A nanobody against a HalOD1 domain from Salinigranum

The surface that this nanobody covers consists of a helix, the long loop that follows it and the short helical stretches beyond, where hydrophobic side chains lie among acidic ones. It belongs to a HalOD1 output domain-containing protein from Salinigranum. Nothing here is measured: structures and effects on binding alike are computed predictions.

Target sequence: MNTTGTAHVRQDDTVLVTRSFTDEQPSKSILHAFAELDVDLFGTEELLADVVDPDALDELLRTADGRIRASMVLWDHPVVVTSDVVRVFDPATDGE

Starting nanobody: QVQLVETGGGLVQPGGSLKLSCAASGSGFFFYIFGWYRQAPGKQRELVATMLVDKPRNSEDSVKGRFTISRDNAKNTVYLQMNSLKPEDTAVYYCNAKDAFRGRDNYWGQGTQVTVSS

Here is the predicted structure of the unmutated complex.
Amino acid sequence: MNTTGTAHVRQDDTVLVTRSFTDEQPSKSILHAFAELDVDLFGTEELLADVVDPDALDELLRTADGRIRASMVLWDHPVVVTSDVVRVFDPATDGE
Amino acid sequence: QVQLVETGGGLVQPGGSLKLSCAASGSGFFFYIFGWYRQAPGKQRELVATMLVDKPRNSEDSVKGRFTISRDNAKNTVYLQMNSLKPEDTAVYYCNAKDAFRGRDNYWGQGTQVTVSS
Repeated sequence: MNTTGTAHVRQDDTVLVTRSFTDEQPSKSILHAFAELDVDLFGTEELLADVVDPDALDELLRTADGRIRASMVLWDHPVVVTSDVVRVFDPATDGE
Repeated sequence: QVQLVETGGGLVQPGGSLKLSCAASGSGFFFYIFGWYRQAPGKQRELVATMLVDKPRNSEDSVKGRFTISRDNAKNTVYLQMNSLKPEDTAVYYCNAKDAFRGRDNYWGQGTQVTVSS
């Protein structure tokens, strides 16, 4: 390890948010993670339900006992979520 | 269905403070995206502050540092604390809530009048 997000590119340097959670639905934790970012969701028309059924996601991850992770692109960001952690990544096309 | 009711408006002297409330009622729907707007007579409605979950953001430079948005999840209520009020803050203030999950519903209150004058 490690350097910051400079010319020394590390895979984990592209993670914008890591949020651990307990006693919270994974779908709600996704929104909490995006709240930590400087992303304007107020003007977006895309919903979580346009990408994945929130109830189905929550039930799948709840019953998987930590053995499943879900990967998606939501609000122009790659997202990985499990039953107890969500990670939001830098968009592939984000040059800023 | 969801209803938003704003309260807390009124007449206040310049330099004074008001705290607006926006209470959401209805069928157990939880809002994650809130905004306060204002509209002065003859002017376009303008966004004053937003809240994504529990993270506030100010959208107007003229209110920066003077207005603070917050929420109380137990009461399903969002607040706008307005300090150091000026006559140019005179407007009808509207609360807005959006669903980021399931529907494209966009809910507005009826507004509450804030008047700042000597």

Numbering is sequential along each chain and follows no antibody scheme. Every swap is in the binder, and each mutant is made from and compared with the best design so far, initially the starting nanobody.

The first mutant, K98F, replaces a CDR3 lysine that rests against target F42. Relative to the starting design, it seems in the model to leave complex formation unaffected, and it is not kept. The phenylalanine only grazes target L41, F42, G43, T44 and L47, so the ring apparently finds no snug site.

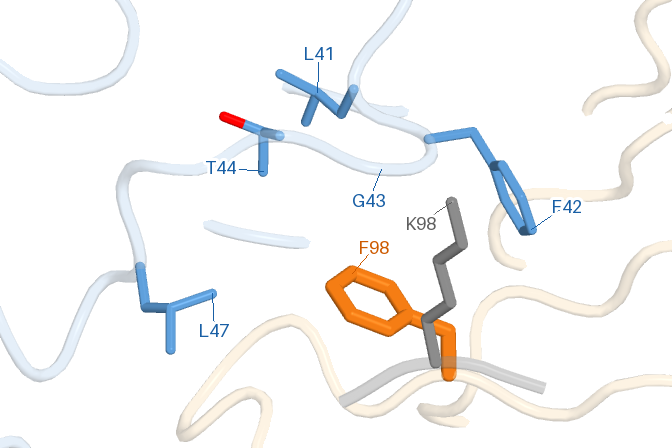
K98F beside target L41, F42 and T44, with the old side chain gray, the new one orange and target residues blue. These views use one predicted model apiece and draw its polar contacts as dashes; the discussion ignores those that don't recur across predictions.

F101Y/R104S alters two CDR3 residues. F101 lies against target S27, K28, L31 and L48 and forms a backbone hydrogen bond with A49, while R104 touches target L47 and forms a salt bridge with D50. Predicted binding strength is lower, and the pair is dropped. No reliable complex emerges. A hydroxyl in a largely nonpolar site or the loss of the salt bridge could each be responsible.

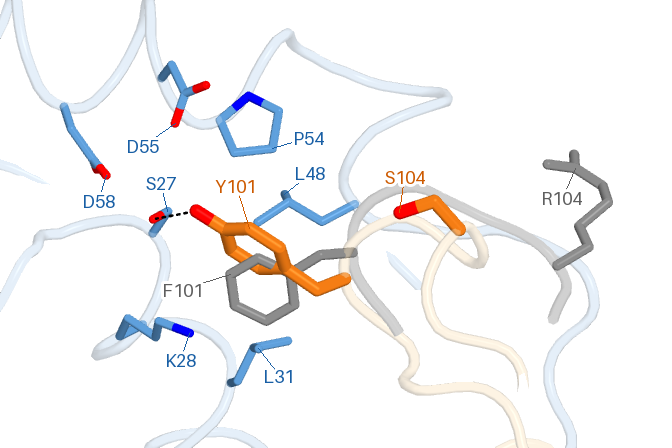
F101Y/R104S with target S27, K28, L31, L48 and P54.

A100L enlarges a CDR3 alanine that contacts target L31 and W75 and bonds, backbone to backbone, with L48. Applied to the starting design, it is predicted to favor binding, and it is carried forward. Leucine keeps the backbone bond and W75, and reaches target L41 in place of L31. It probably fills this hydrophobic space more completely, although binder K98 loses contact with target F42, and binder F101 with target K28.

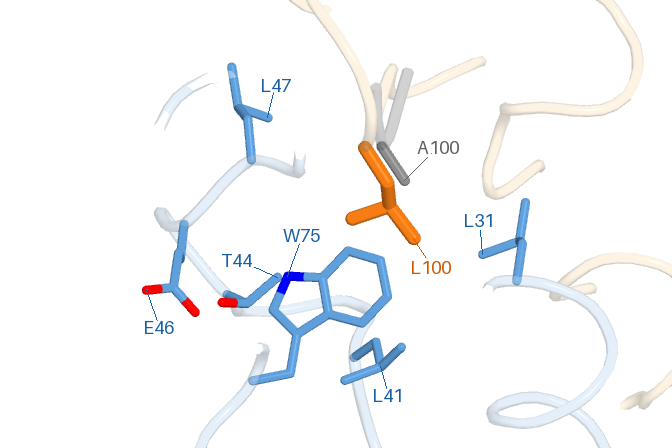
A100L among target L31, L41, L47 and W75.

In CDR2, L52 sits against target L31, A35 and L41. With L52M, computed binding stays put, and leucine remains. Methionine preserves those contacts and adds target F34, which suggests that either flexible or branched nonpolar side chains can serve here.

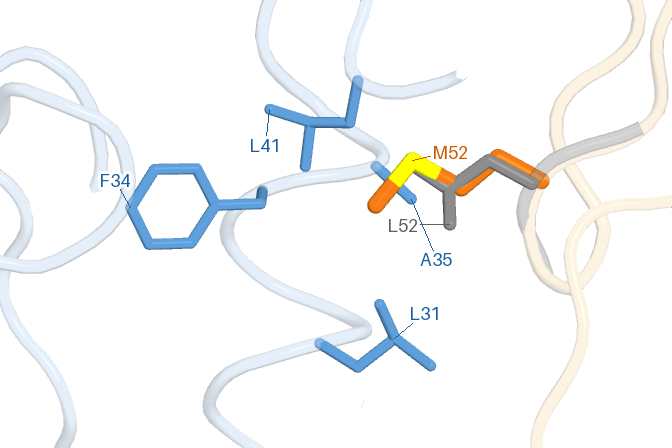
L52M with target L31, F34, A35 and L41.

L100N puts an amide in place of the leucine touching target L41 and W75. The mutant is likely a poorer binder than the best design so far, and is discarded. Asparagine makes only faint contact, even with target L48, and the neighboring binder residues shift around target K28 and L31. Since the two side chains are similar in size, polarity is the probable cause.

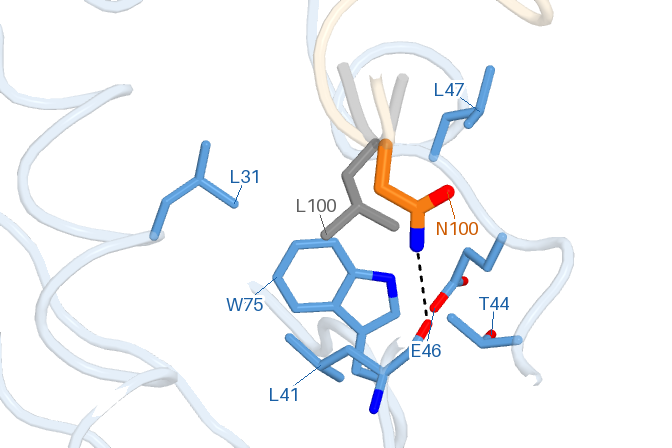
L100N with target L41, E46, L47 and W75.

R57N removes a CDR2 arginine that forms a salt bridge with target D38. Predicted binding is steady, so arginine stays. Asparagine hydrogen-bonds to the backbone of target V39 instead, while binder K55 leaves target A35. The salt bridge appears replaceable by another polar contact.

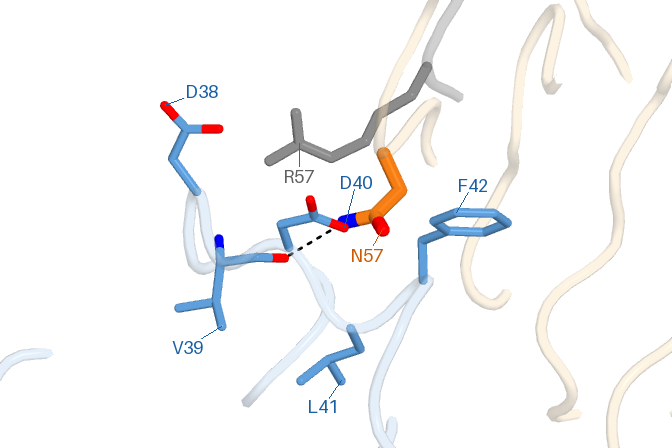
R57N beside target D38, V39 and D40.

F101W enlarges the ring that now meets target S27, L31, L48 and P54. Relative to the best design so far, modelled complex formation seems unaffected, and the swap is not adopted. Tryptophan retains L48, P54 and the backbone bond with target A49 but gives up S27 and L31. The larger ring seems to be accommodated without fitting any better.

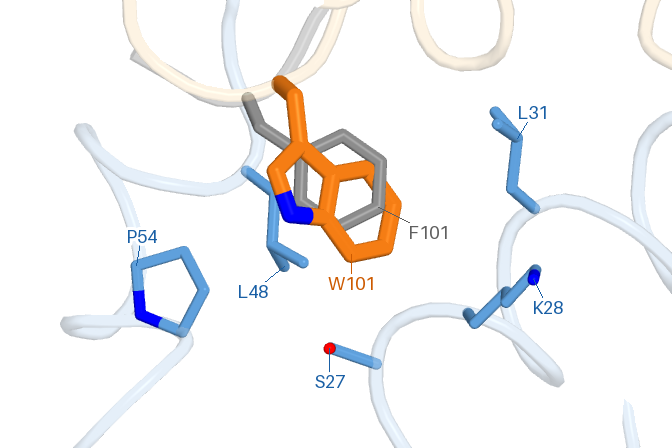
F101W with target S27, L31, L48 and P54.

R57L/K98L replaces the arginine paired with target D38 and the lysine that, in this design, hydrogen-bonds to the backbone of target F42 and T44. Binding strength is predicted to be lower, and neither swap is kept. The complex cannot be modelled with confidence. Leucine side chains offer no hydrogen bonds, which may matter, but each position has tolerated a different single swap and the loss cannot be assigned to either.

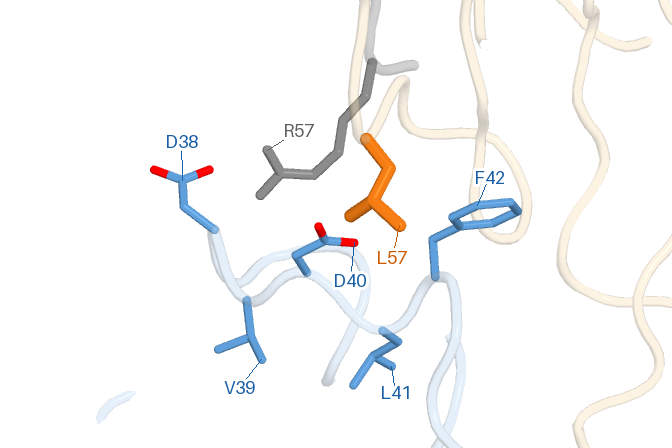
R57L near target D38, V39 and D40.

R102L changes a CDR3 arginine that lies over target P54 and forms salt bridges with D53 and D55. Applied to the best design so far, it is predicted to disfavor binding and is set aside. No dependable placement is found. Leucine plausibly suffers from having no polar group to offer these aspartates.

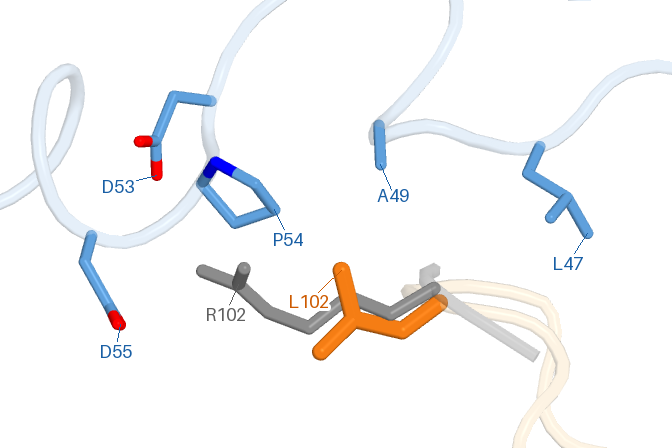
R102L with target D53, P54 and D55.

K55D reverses the charge of a CDR2 lysine that touches target A35. With this swap, computed binding goes down, so lysine is retained. The binder's position becomes uncertain, but repulsion is a reasonable inference, since target E36 and D38 are close by.

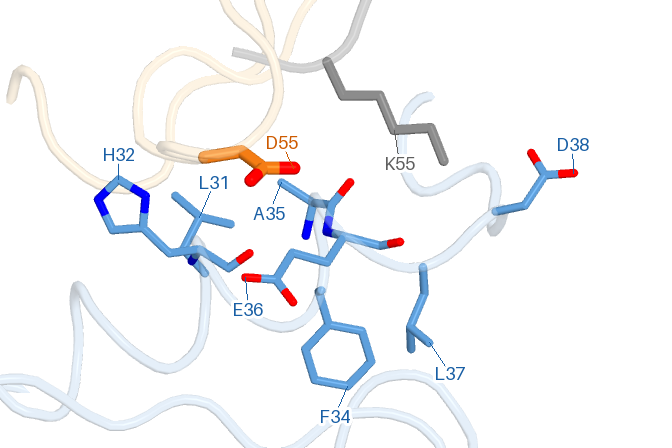
K55D, laid onto the earlier design's pose, with target A35, E36 and D38.

L100F substitutes an aromatic ring for the leucine between target L41 and W75. It is likely a poorer binder, and leucine stays. Phenylalanine keeps L41 and the backbone bond with target L48, but meets T44 and L47 instead of W75. Hydrophobicity alone seems insufficient, perhaps because the ring is the wrong shape for the space beside W75.

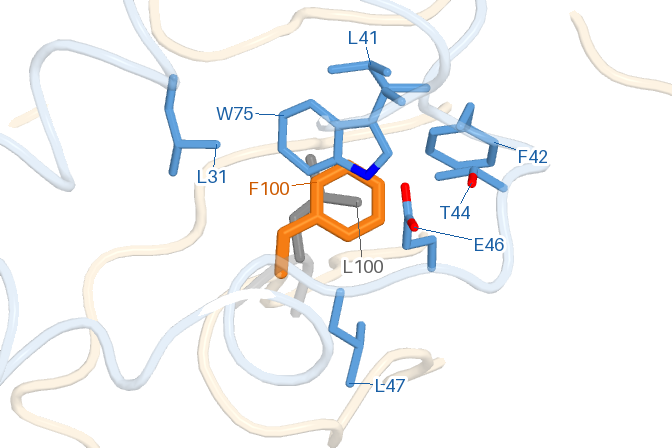
L100F among target L41, T44, L47 and W75.

I33S shortens a CDR1 isoleucine that contacts target L41 and F42. Predicted binding is steady, and the swap is not taken up. Serine only brushes F42, so this contact apparently contributes little, possibly because framework residues of the binder also cover that ring.

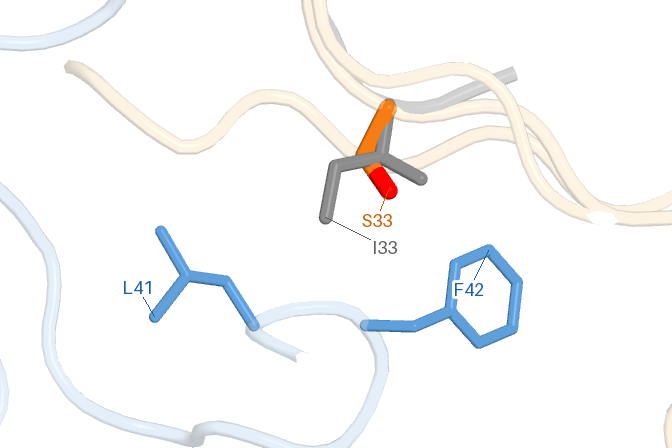
I33S beside target L41 and F42.

V53P/L100T changes both the CDR2 valine lying against target L31, H32 and A35 and the leucine touching target L41 and W75. Relative to the best design so far, the pair is predicted to disfavor complex formation strongly, and it is dropped. No credible complex is obtained. Proline may distort CDR2, and threonine is smaller and more polar than leucine, but their effects cannot be separated.

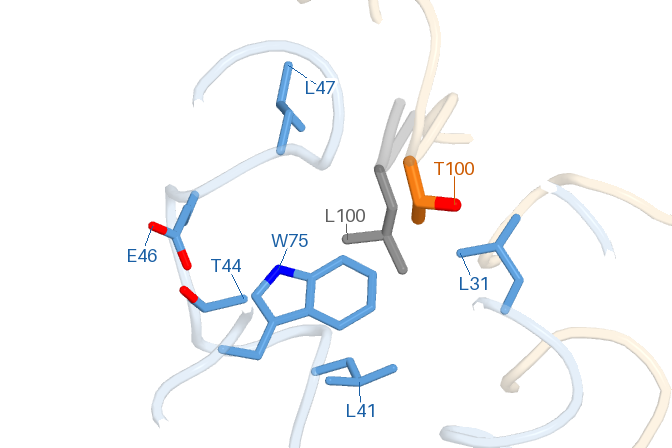
L100T with target L31, L41 and W75.

L100H places a polar ring at the same site beside target L41 and W75. Modelled binding strength is lower, and leucine again remains. Histidine keeps the backbone bond with target L48, touches T44 and L47, and hydrogen-bonds to the T44 backbone. That new bond apparently does not repay the loss of contact with L41 and W75.

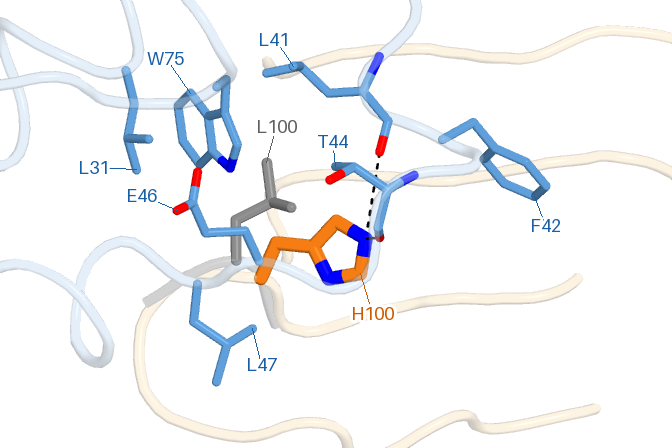
L100H with target L41, T44, L47 and W75.

R102Y exchanges the arginine that covers target P54 and pairs with D53 and D55. Applied to the best design so far, it favors binding in the prediction and is carried forward alongside A100L. Tyrosine lies against target A49 and P54 and hydrogen-bonds to D55. Taken with R102L, this suggests that the site needs no positive charge, but rewards a broad nonpolar face ending in a hydrogen-bond donor.

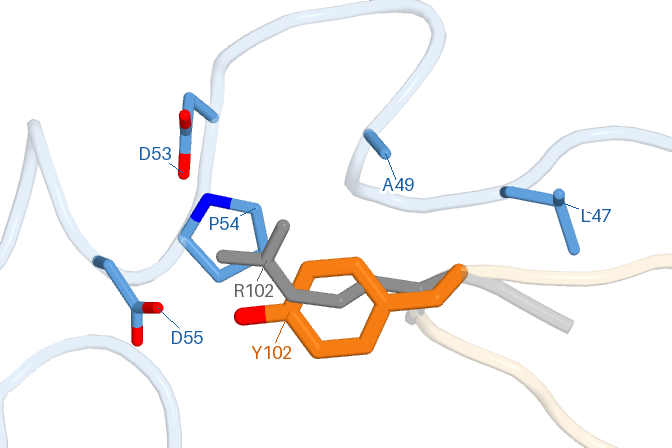
R102Y with target A49, D53, P54 and D55.

R57K replaces an arginine that now hydrogen-bonds to the backbone of target A35, L37 and V39 as well as pairing with D38. With this swap, predicted binding goes up, and it joins the best design so far. Lysine bonds to the backbone of A35 and L37 and rests against A35, giving up V39 and D38. Its compact charged tip may suit the exposed carbonyls at the end of the helix, though the contacts alone do not explain the gain.

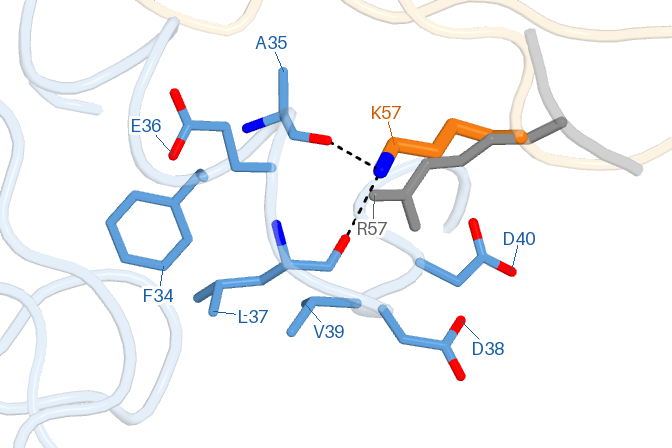
R57K with target A35, L37, D38 and V39.

T50W/Y102M changes a CDR2 threonine touching target F42 and the tyrosine that meets target A49, P54 and D55. The mutant is likely a poorer binder and is not kept. Tryptophan contacts target L41 and F42, while methionine retains A49 and P54 without the bond to D55. Binder N58 also loses a hydrogen bond to target D40. The missing tyrosine hydroxyl fits the earlier pattern, but the bulky tryptophan could equally be at fault.

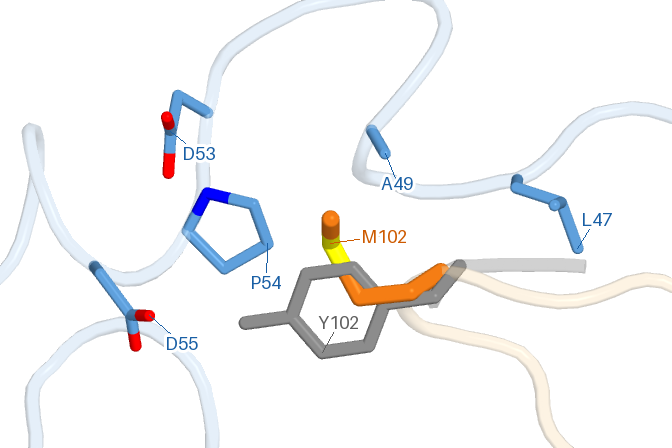
Y102M with target A49, P54 and D55.

K55D/N96D introduces aspartates at the lysine beside target A35 and at a CDR3 asparagine with no steady target contact. Computed binding is lower, and both swaps are discarded. Binder D55 still touches target A35 and binder D96 reaches target F42, but binder V53 and N58 lose target A35 and D40, respectively. Added negative charge probably suits this acidic surface poorly, as K55D alone suggests, although the share of N96D is unknown.

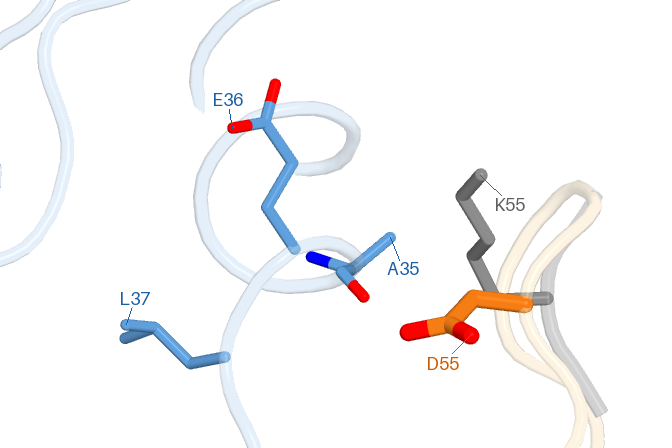
K55D beside target A35, E36 and L37.

I33L/G103R changes the isoleucine against target F42 and a CDR3 glycine that only skims target L47. Relative to the best design so far, the pair is predicted to favor complex formation, and both swaps are kept. The new residues make much the same contacts as the old, while binder K98 gains a bond to the target F42 backbone and binder K57 loses its side-chain contact with target A35. General attraction between arginine and the acidic target may help, but the contacts offer no clear explanation and neither swap is tested alone.

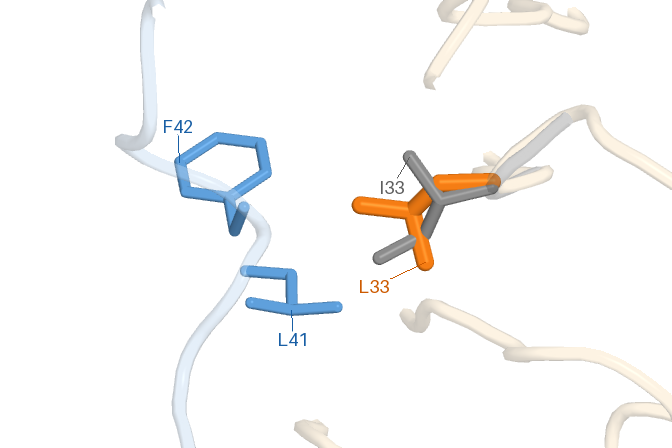
I33L beside target L41 and F42.

The best design overall thus carries I33L/R57K/A100L/R102Y/G103R. It is predicted to bind far better than the starting nanobody, and its interface is modelled with confidence.

Final nanobody: QVQLVETGGGLVQPGGSLKLSCAASGSGFFFYLFGWYRQAPGKQRELVATMLVDKPKNSEDSVKGRFTISRDNAKNTVYLQMNSLKPEDTAVYYCNAKDLFYRRDNYWGQGTQVTVSS

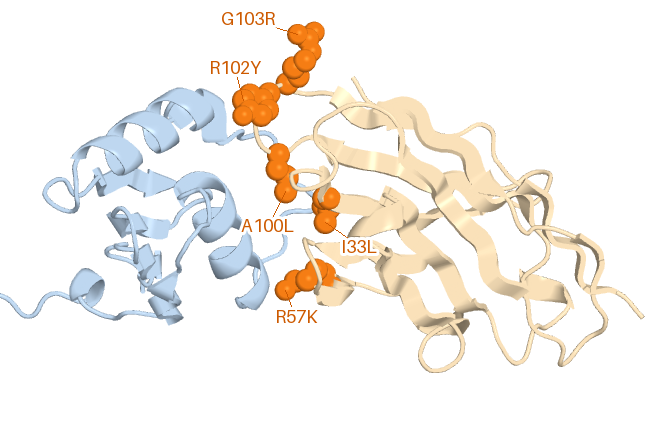
The final complex, with the target pale blue, the binder pale orange and side chains that differ from the start as orange spheres.

The predictions favor a binder whose CDR3 holds the backbone of target L48 and A49 through positions 100 and 101. Position 100 does best with leucine, which reaches target W75, and less well with alanine, asparagine, phenylalanine or histidine. Position 101 accepts phenylalanine or tryptophan against target L48 and P54, and position 102 prefers tyrosine, covering P54 while bonding to D55. Binder R104 pairs with target D50, though its contribution is never isolated.

Elsewhere, binder F30, L52 and V53 provide nonpolar cover for the target helix around L31 and A35, with methionine acceptable at 52. Binder L33 and framework residues Y37 and L47 surround target F42, and the adjoining positions 33 and 98 show some tolerance. The acidic end of the helix is best met by lysines at binder positions 55 and 57, the first pairing with target E36 and the second bonding to the backbone. The predictions argue against negative charge at 55, polar or aromatic side chains at 100, and a purely aliphatic side chain at 102.